Sequence changes in a nanobody designed against a Chloroflexota heme-binding protein

The target is a heme-binding protein from Chloroflexota: MATLTLAEAETILAAAKAKVFEMGAKMSVSVVDPRGDLIGMFRTDGAPWRTPAISRAKAVSSACFGRPSGELTDNAMSPVFRGMMAMEGGHMIPGQGALPVYRDGELVGAVGGSGGTAQQDEDSAQAGIDAVGLKTSA

The starting nanobody, numbered sequentially rather than by an antibody scheme, is: EVQLVESGGGLVQPGGSLTLSCAASGFTFSDSLMAWYRQAPGKKRELVAGVASYGTKSYMDSVKGRFTISRDNAKNSVYLQMNSLRAEDTAVYYCAAADLRVRGKDYWGQGTLVTVSS

Backbone model:
């Protein structure tokens, strides 16, 4: 099973952090594997206390569904989706800010941000993924 | 036309096992969240287990370790393996789907009855 390596996750996080500083945001960014397990994350000084958990939860949503977490926003009101979120104890959050990571058409993980605007969160994930030369779709 | 068709229900003794199956058609199964719900007489429908498109699974506490949800995207099917059944598991079991391509739309099967009694 292909997955993001720690070395790739470190490169992703470094590029995402540079983007966060460029934007002047106070954010957390998380990198997860295809199962949604955390590989690494950072939290900038001053990022609100809940941003680490939210950044990971958005990344989990992207990994679980192979899609940008923003595309899941309309499904948030689905009883089936809401039930699964409740069973996960809030560790899966729909909403813009995370992107899946694909290598050669295969899902290898996801990256998610929290603490900026929804677009800033997603832009930080995109910057990280670009730095490792991988795609956000199959 | 979307269809979810459950099968595999029946009468089983306590401690026994059953496998429920759900065959799906009429939507993009690989982009769906699949779940099993159950409803016992006089009780609210409750979420039993769910499985995301890439295989992440979730279970209600009372069934963890006894039930296993799985999906086969090639066969457009979702399964619930139920082991160590108890009288409290008696219910109508429903297959449910959230199609991630269709905004806010859930689909439900007709249900299959599971009875656990001596």

Nothing here has been assayed; all structures and effects on binding are a model's predictions.

Trial 1 makes S58R and R101Y in the starting design, which is the first reference. Binder Ser58, in CDR2, lies against target Met87 and hydrogen-bonds to Glu88, while Arg101, in CDR3, only grazes target Arg67. Predicted affinity decreases. The variant cannot be placed reliably on the target, and neither change can be singled out.

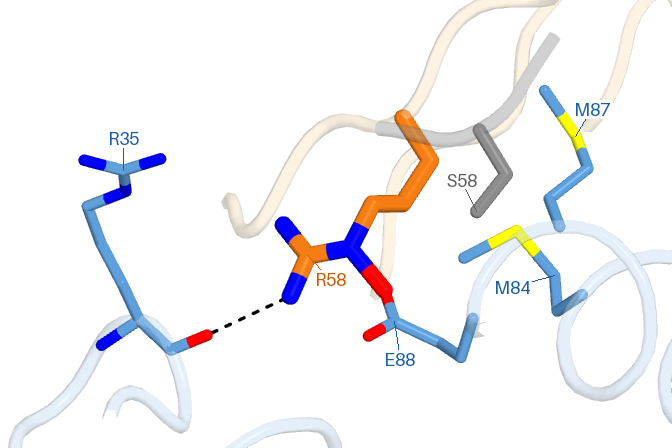
S58R beside target Arg35, Met84, Met87 and Glu88, with the old side chain in gray, the new one in orange and target residues in blue. Only one of the repeated predictions is pictured each time, with dashes for its possible hydrogen bonds; the text goes by what most predictions agree on, which may be fewer bonds.

Trial 2 makes S58E alone, replacing the hydroxyl that bonds to target Glu88. The change is computed to be unfavorable. No dependable complex emerges, but a carboxylate here would plausibly lose the hydrogen bond and repel Glu88.

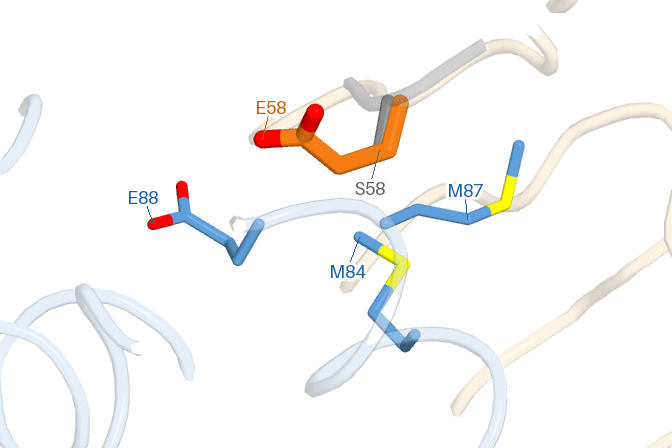
S58E with target Met84, Met87 and Glu88.

Trial 3 introduces A98V in CDR3, where the alanine rests on target Val80. It is predicted to be neutral and is not kept. The valine touches target Asn75 as well as Val80, and binder Tyr37 and Trp108 also come against Val80. Extra nonpolar contact here apparently adds little.

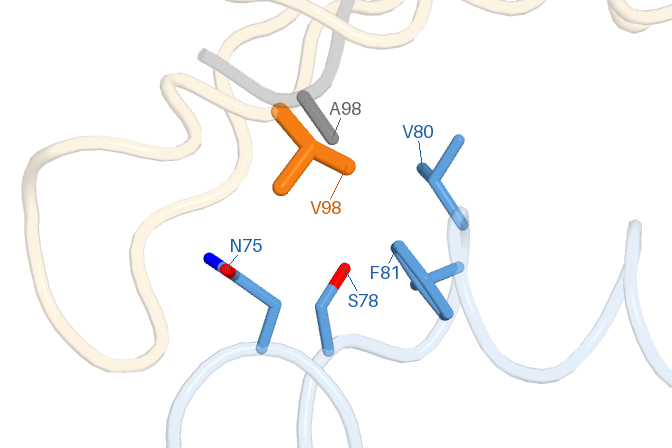
A98V with target Asn75, Ser78, Val80 and Phe81.

Trial 4 makes Y54F in CDR2. The tyrosine shares a main-chain hydrogen bond with target Cys64 and lies against Cys64, Phe65, Gly66 and Leu107. The change is predicted to be damaging, and no reliable binding mode is found. Phenylalanine lacks only the hydroxyl, which that bond does not use, so the contacts do not explain the result.

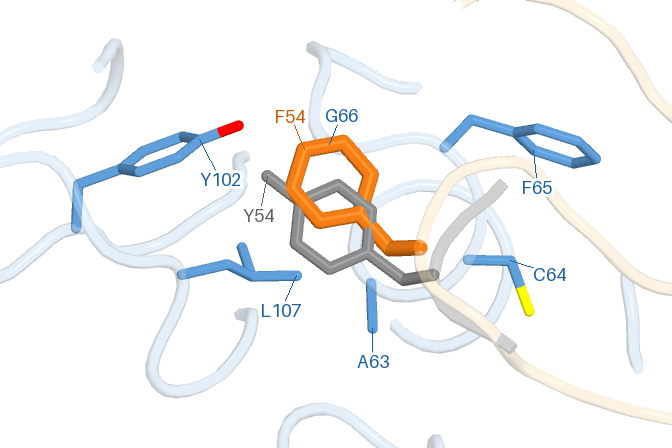
Y54F with target Cys64, Phe65, Gly66 and Leu107.

Trial 5 combines V51W in CDR2 with L100T in CDR3. Binder Val51 just brushes target Met84, whereas Leu100 sits against target Phe65 and Asn75. The pair is predicted to be deleterious and leaves the placement uncertain. Tryptophan may be too bulky for its site, or threonine too short and polar to cover Phe65.

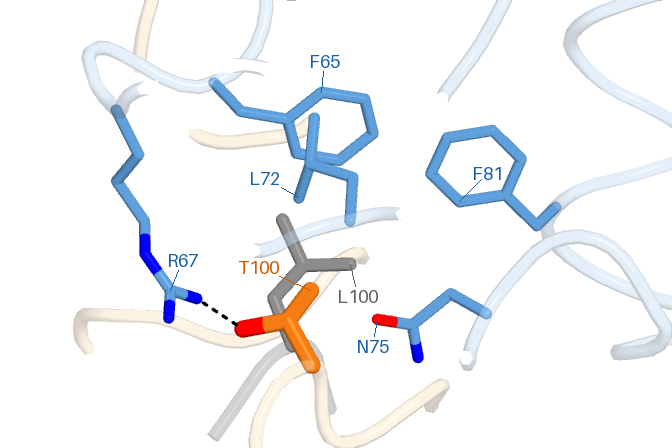
L100T with target Phe65, Arg67, Leu72, Asn75 and Phe81.

Trial 6 makes S58W at the serine that touches target Met87 and Glu88. Predicted affinity decreases, with no trustworthy pose to inspect. Taken with the glutamate result, this suggests that the site suits a small side chain able to hydrogen-bond to Glu88.

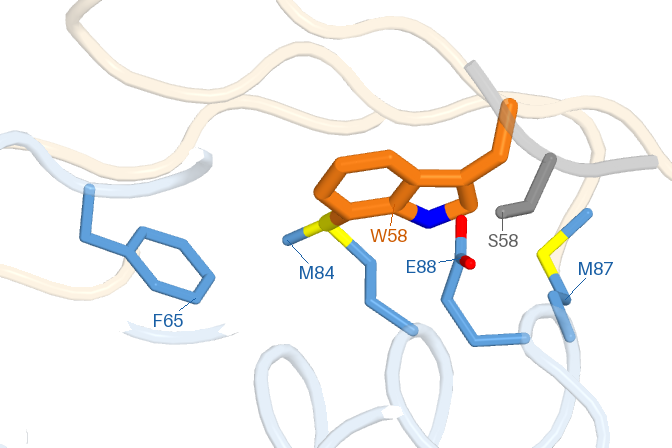
S58W with target Phe65, Met84, Met87 and Glu88.

Trial 7 makes Y54M, replacing the ring that lies on target Cys64, Phe65, Gly66 and Leu107. Predicted affinity increases greatly, and the variant becomes the reference. Methionine keeps the same neighbors and the main-chain hydrogen bond, while binder Tyr37 and Trp108 gain contact with target Val80. Those gains also accompany the neutral A98V, so a likelier reason is that a flexible thioether fits this largely nonpolar patch better than either aromatic ring.

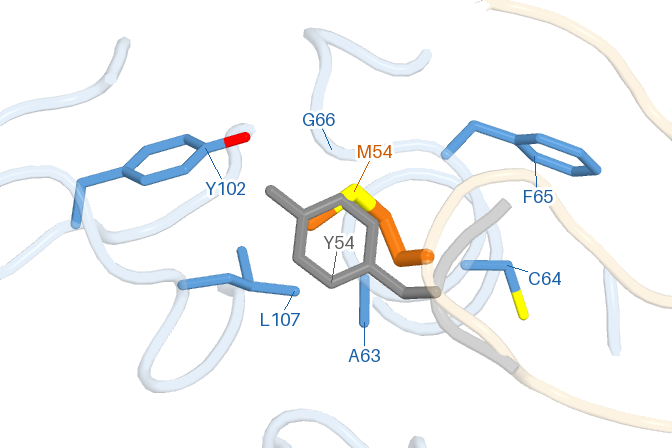
Y54M with target Cys64, Phe65, Gly66 and Leu107.

Trial 8 pairs D31W in CDR1 with S58R. Binder Asp31 forms a salt bridge with target Arg67, and Ser58 meets target Met87 and Glu88. The combination is computed to be unfavorable. Arg58 forms a salt bridge with target Glu88 and lies along Met84 and Met87, but Trp31 merely rests on Arg67. The backbone of binder Leu100 gains a hydrogen bond to Arg67, and binder Tyr37 leaves target Val80. The new charge pair may not repay the lost one, or arginine may crowd position 58.

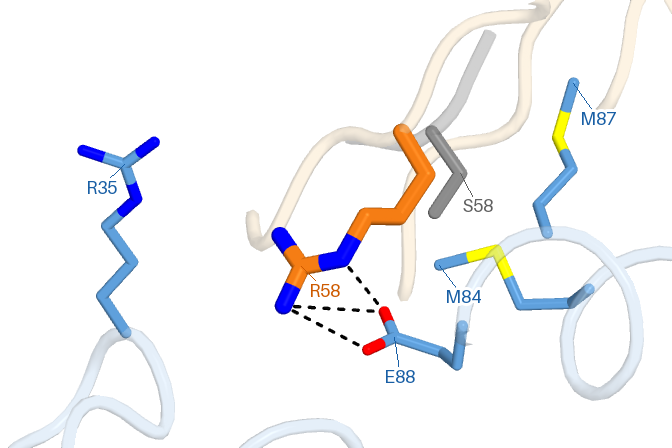
S58R with target Arg35, Met84, Met87 and Glu88.

Trial 9 makes S53P in CDR2, where the serine hydrogen-bonds to the backbone of target Phe65. The change is predicted to be deleterious. Proline touches Phe65 without bonding to it, and despite new contacts elsewhere, binder Ala52 loses target Phe65 and binder Leu100 loses target Phe81. The missing hydrogen bond and a more constrained loop are probable causes.

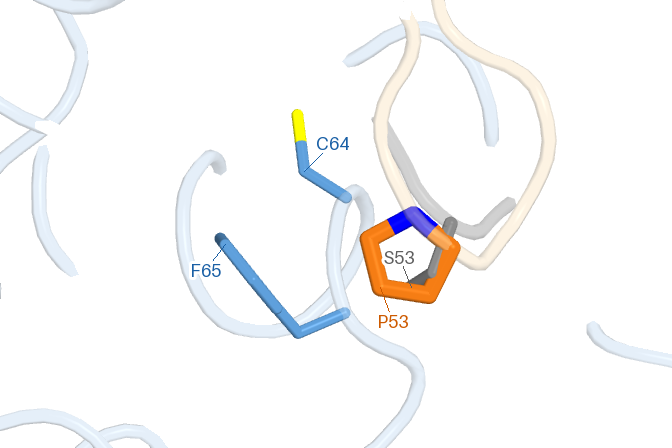
S53P with target Cys64 and Phe65.

Trial 10 makes R103P in CDR3, where the arginine forms a salt bridge with target Asp74. This is predicted to be advantageous and is carried forward. Proline sits against target Asp74 and Asn75, and binder Leu100 now reaches target Arg67. The ring may hold CDR3 in a suitable shape, outweighing a charge pair that competes with water.

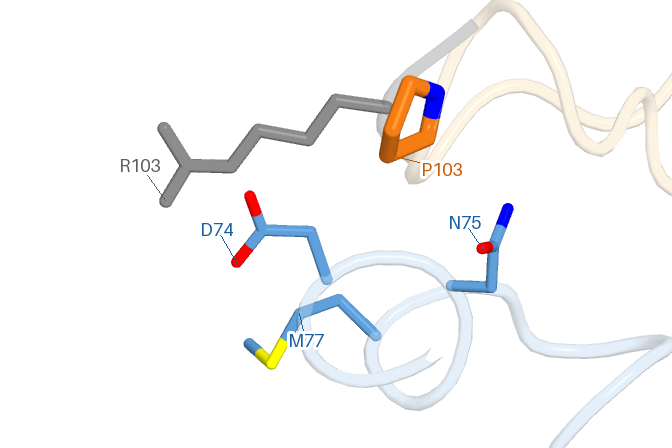
R103P with target Asp74, Asn75 and Met77.

Trial 11 combines S53P with T56R, both in CDR2. The serine bonds to the backbone of target Phe65, and the threonine touches target Cys64. Predicted affinity decreases. Arg56 hydrogen-bonds to the backbone of target Arg35, contacts Val60 and Cys64, and forms a salt bridge with Glu88. Pro53 again gives up the serine's bond, and binder Ala52 again loses Phe65. The proline's cost probably persists, leaving the effect of Arg56 alone unknown.

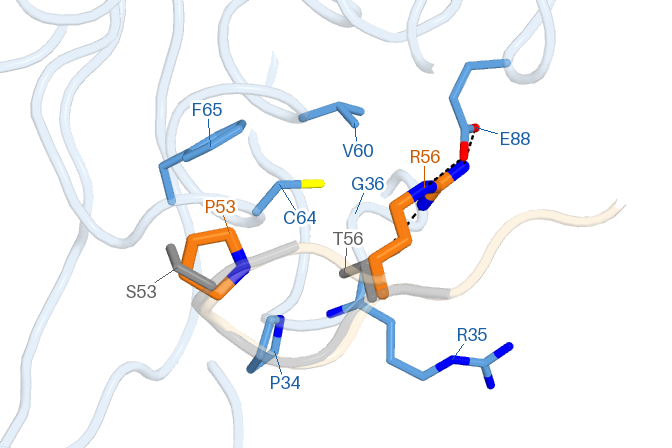
T56R and S53P with target Arg35, Val60, Cys64, Phe65 and Glu88.

Trial 12 makes A35T in CDR1 and A98N in CDR3. Binder Ala35 scarcely reaches target Val80, on which Ala98 rests. Together the changes are predicted to be beneficial, and both enter the reference. Thr35 meets Val80, while Asn98 hydrogen-bonds to target Asn75 and Ser78 and lies against Val80 and Phe81. The backbone of binder Asp99 also bonds to Asn75, although binder Tyr37 and Leu100 lose some packing. Given the neutral valine at 98, polar pairing may be what helps, but neither change is tested alone.

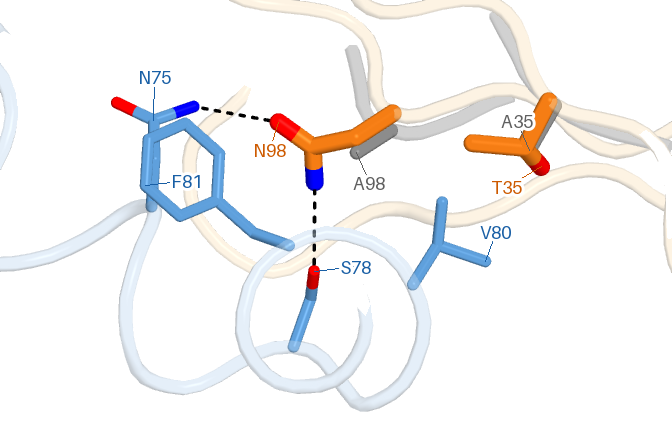
A98N and A35T with target Asn75, Ser78, Val80 and Phe81.

Trial 13 joins A52L in CDR2 to D106Y in CDR3. The alanine lies against target Cys64 and Phe65; the aspartate touches target Val80 and hydrogen-bonds to its backbone and to Ser78. The pair is computed to be strongly unfavorable, and no credible complex results. Tyrosine probably cannot replace the carboxylate's hydrogen bonds, and leucine may overfill the alanine's space.

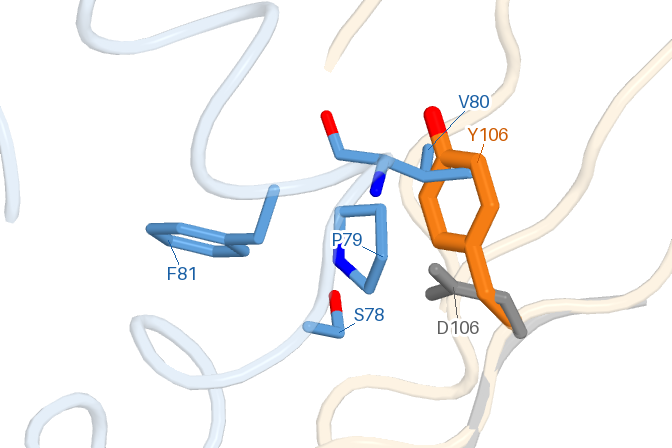
D106Y, superimposed on the reference pose, with target Ser78, Pro79, Val80 and Phe81.

Trial 14 makes S58D and Y59W in CDR2. Binder Ser58 now touches target Met84 and still bonds to Glu88, while Tyr59 has only marginal contact with target Met87. Predicted affinity decreases sharply. The variant has no well-defined placement, but repulsion between aspartate and Glu88 would agree with the S58E result. The tryptophan may contribute as well.

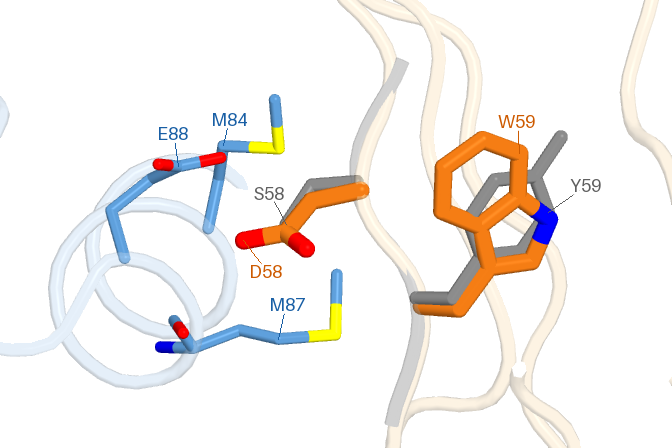
S58D and Y59W, superimposed on the reference pose, with target Met84, Met87 and Glu88.

Trial 15 combines S53P with S58A. In this reference binder Ser53 only skims target Cys64 and Phe65, and Ser58 meets target Met84 and Glu88. The changes are predicted to be highly damaging. Pro53 touches Phe65, and Ala58 contacts target Met84 and Met87 but cannot bond to Glu88. Binder Leu100 regains target Asn75 and Phe81, while binder Asp99 loses its bond to Asn75. Loss of the Ser58 hydroxyl may compound a backbone constraint from proline.

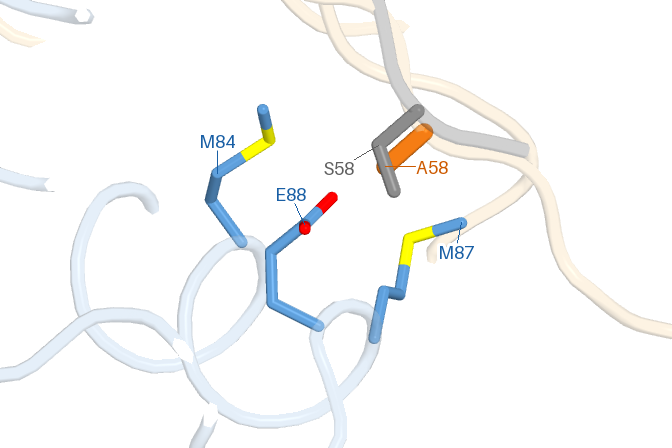
S58A with target Met84, Met87 and Glu88.

The best design is that of trial 12, which carries A35T, Y54M, A98N and R103P and has a predicted affinity far above that of the start. Its sequence is: EVQLVESGGGLVQPGGSLTLSCAASGFTFSDSLMTWYRQAPGKKRELVAGVASMGTKSYMDSVKGRFTISRDNAKNSVYLQMNSLRAEDTAVYYCAANDLRVPGKDYWGQGTLVTVSS

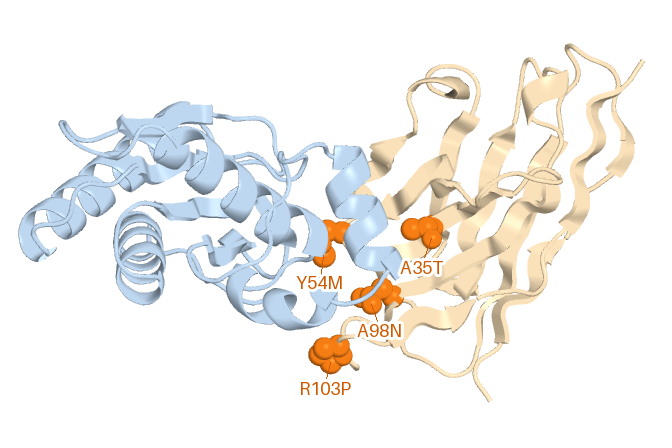
The final complex, with the target in pale blue, the binder in pale orange and side chains that differ from the start as orange spheres.

The predictions favor a binder that covers the target's nonpolar surface with mostly aliphatic side chains. The clearest preference is for methionine over an aromatic ring at binder position 54, against target Cys64 to Gly66 and Leu107, with the small Ala52 and Thr56 alongside. Binder Leu33, Leu47 and Leu100 together cover target Phe65, Val80, Phe81, Met84 and Met87, while binder Thr35 and Trp108 adjoin Val80. The target's polar groups are met by short polar side chains: Ser58 for target Glu88, Asn98 (favored together with Thr35) for target Asn75 and Ser78, Asp106 for target Ser78 and the Val80 backbone, and Asp31 for target Arg67. Proline is favored at binder position 103 but disfavored at 53. The predictions also argue against replacing Ser58, particularly with acidic or bulky residues. On the weaker evidence of paired changes, they disfavor large side chains at binder positions 31, 51, 52 and 106, and threonine at 100. Added contacts, even salt bridges, do not by themselves ensure a higher predicted affinity.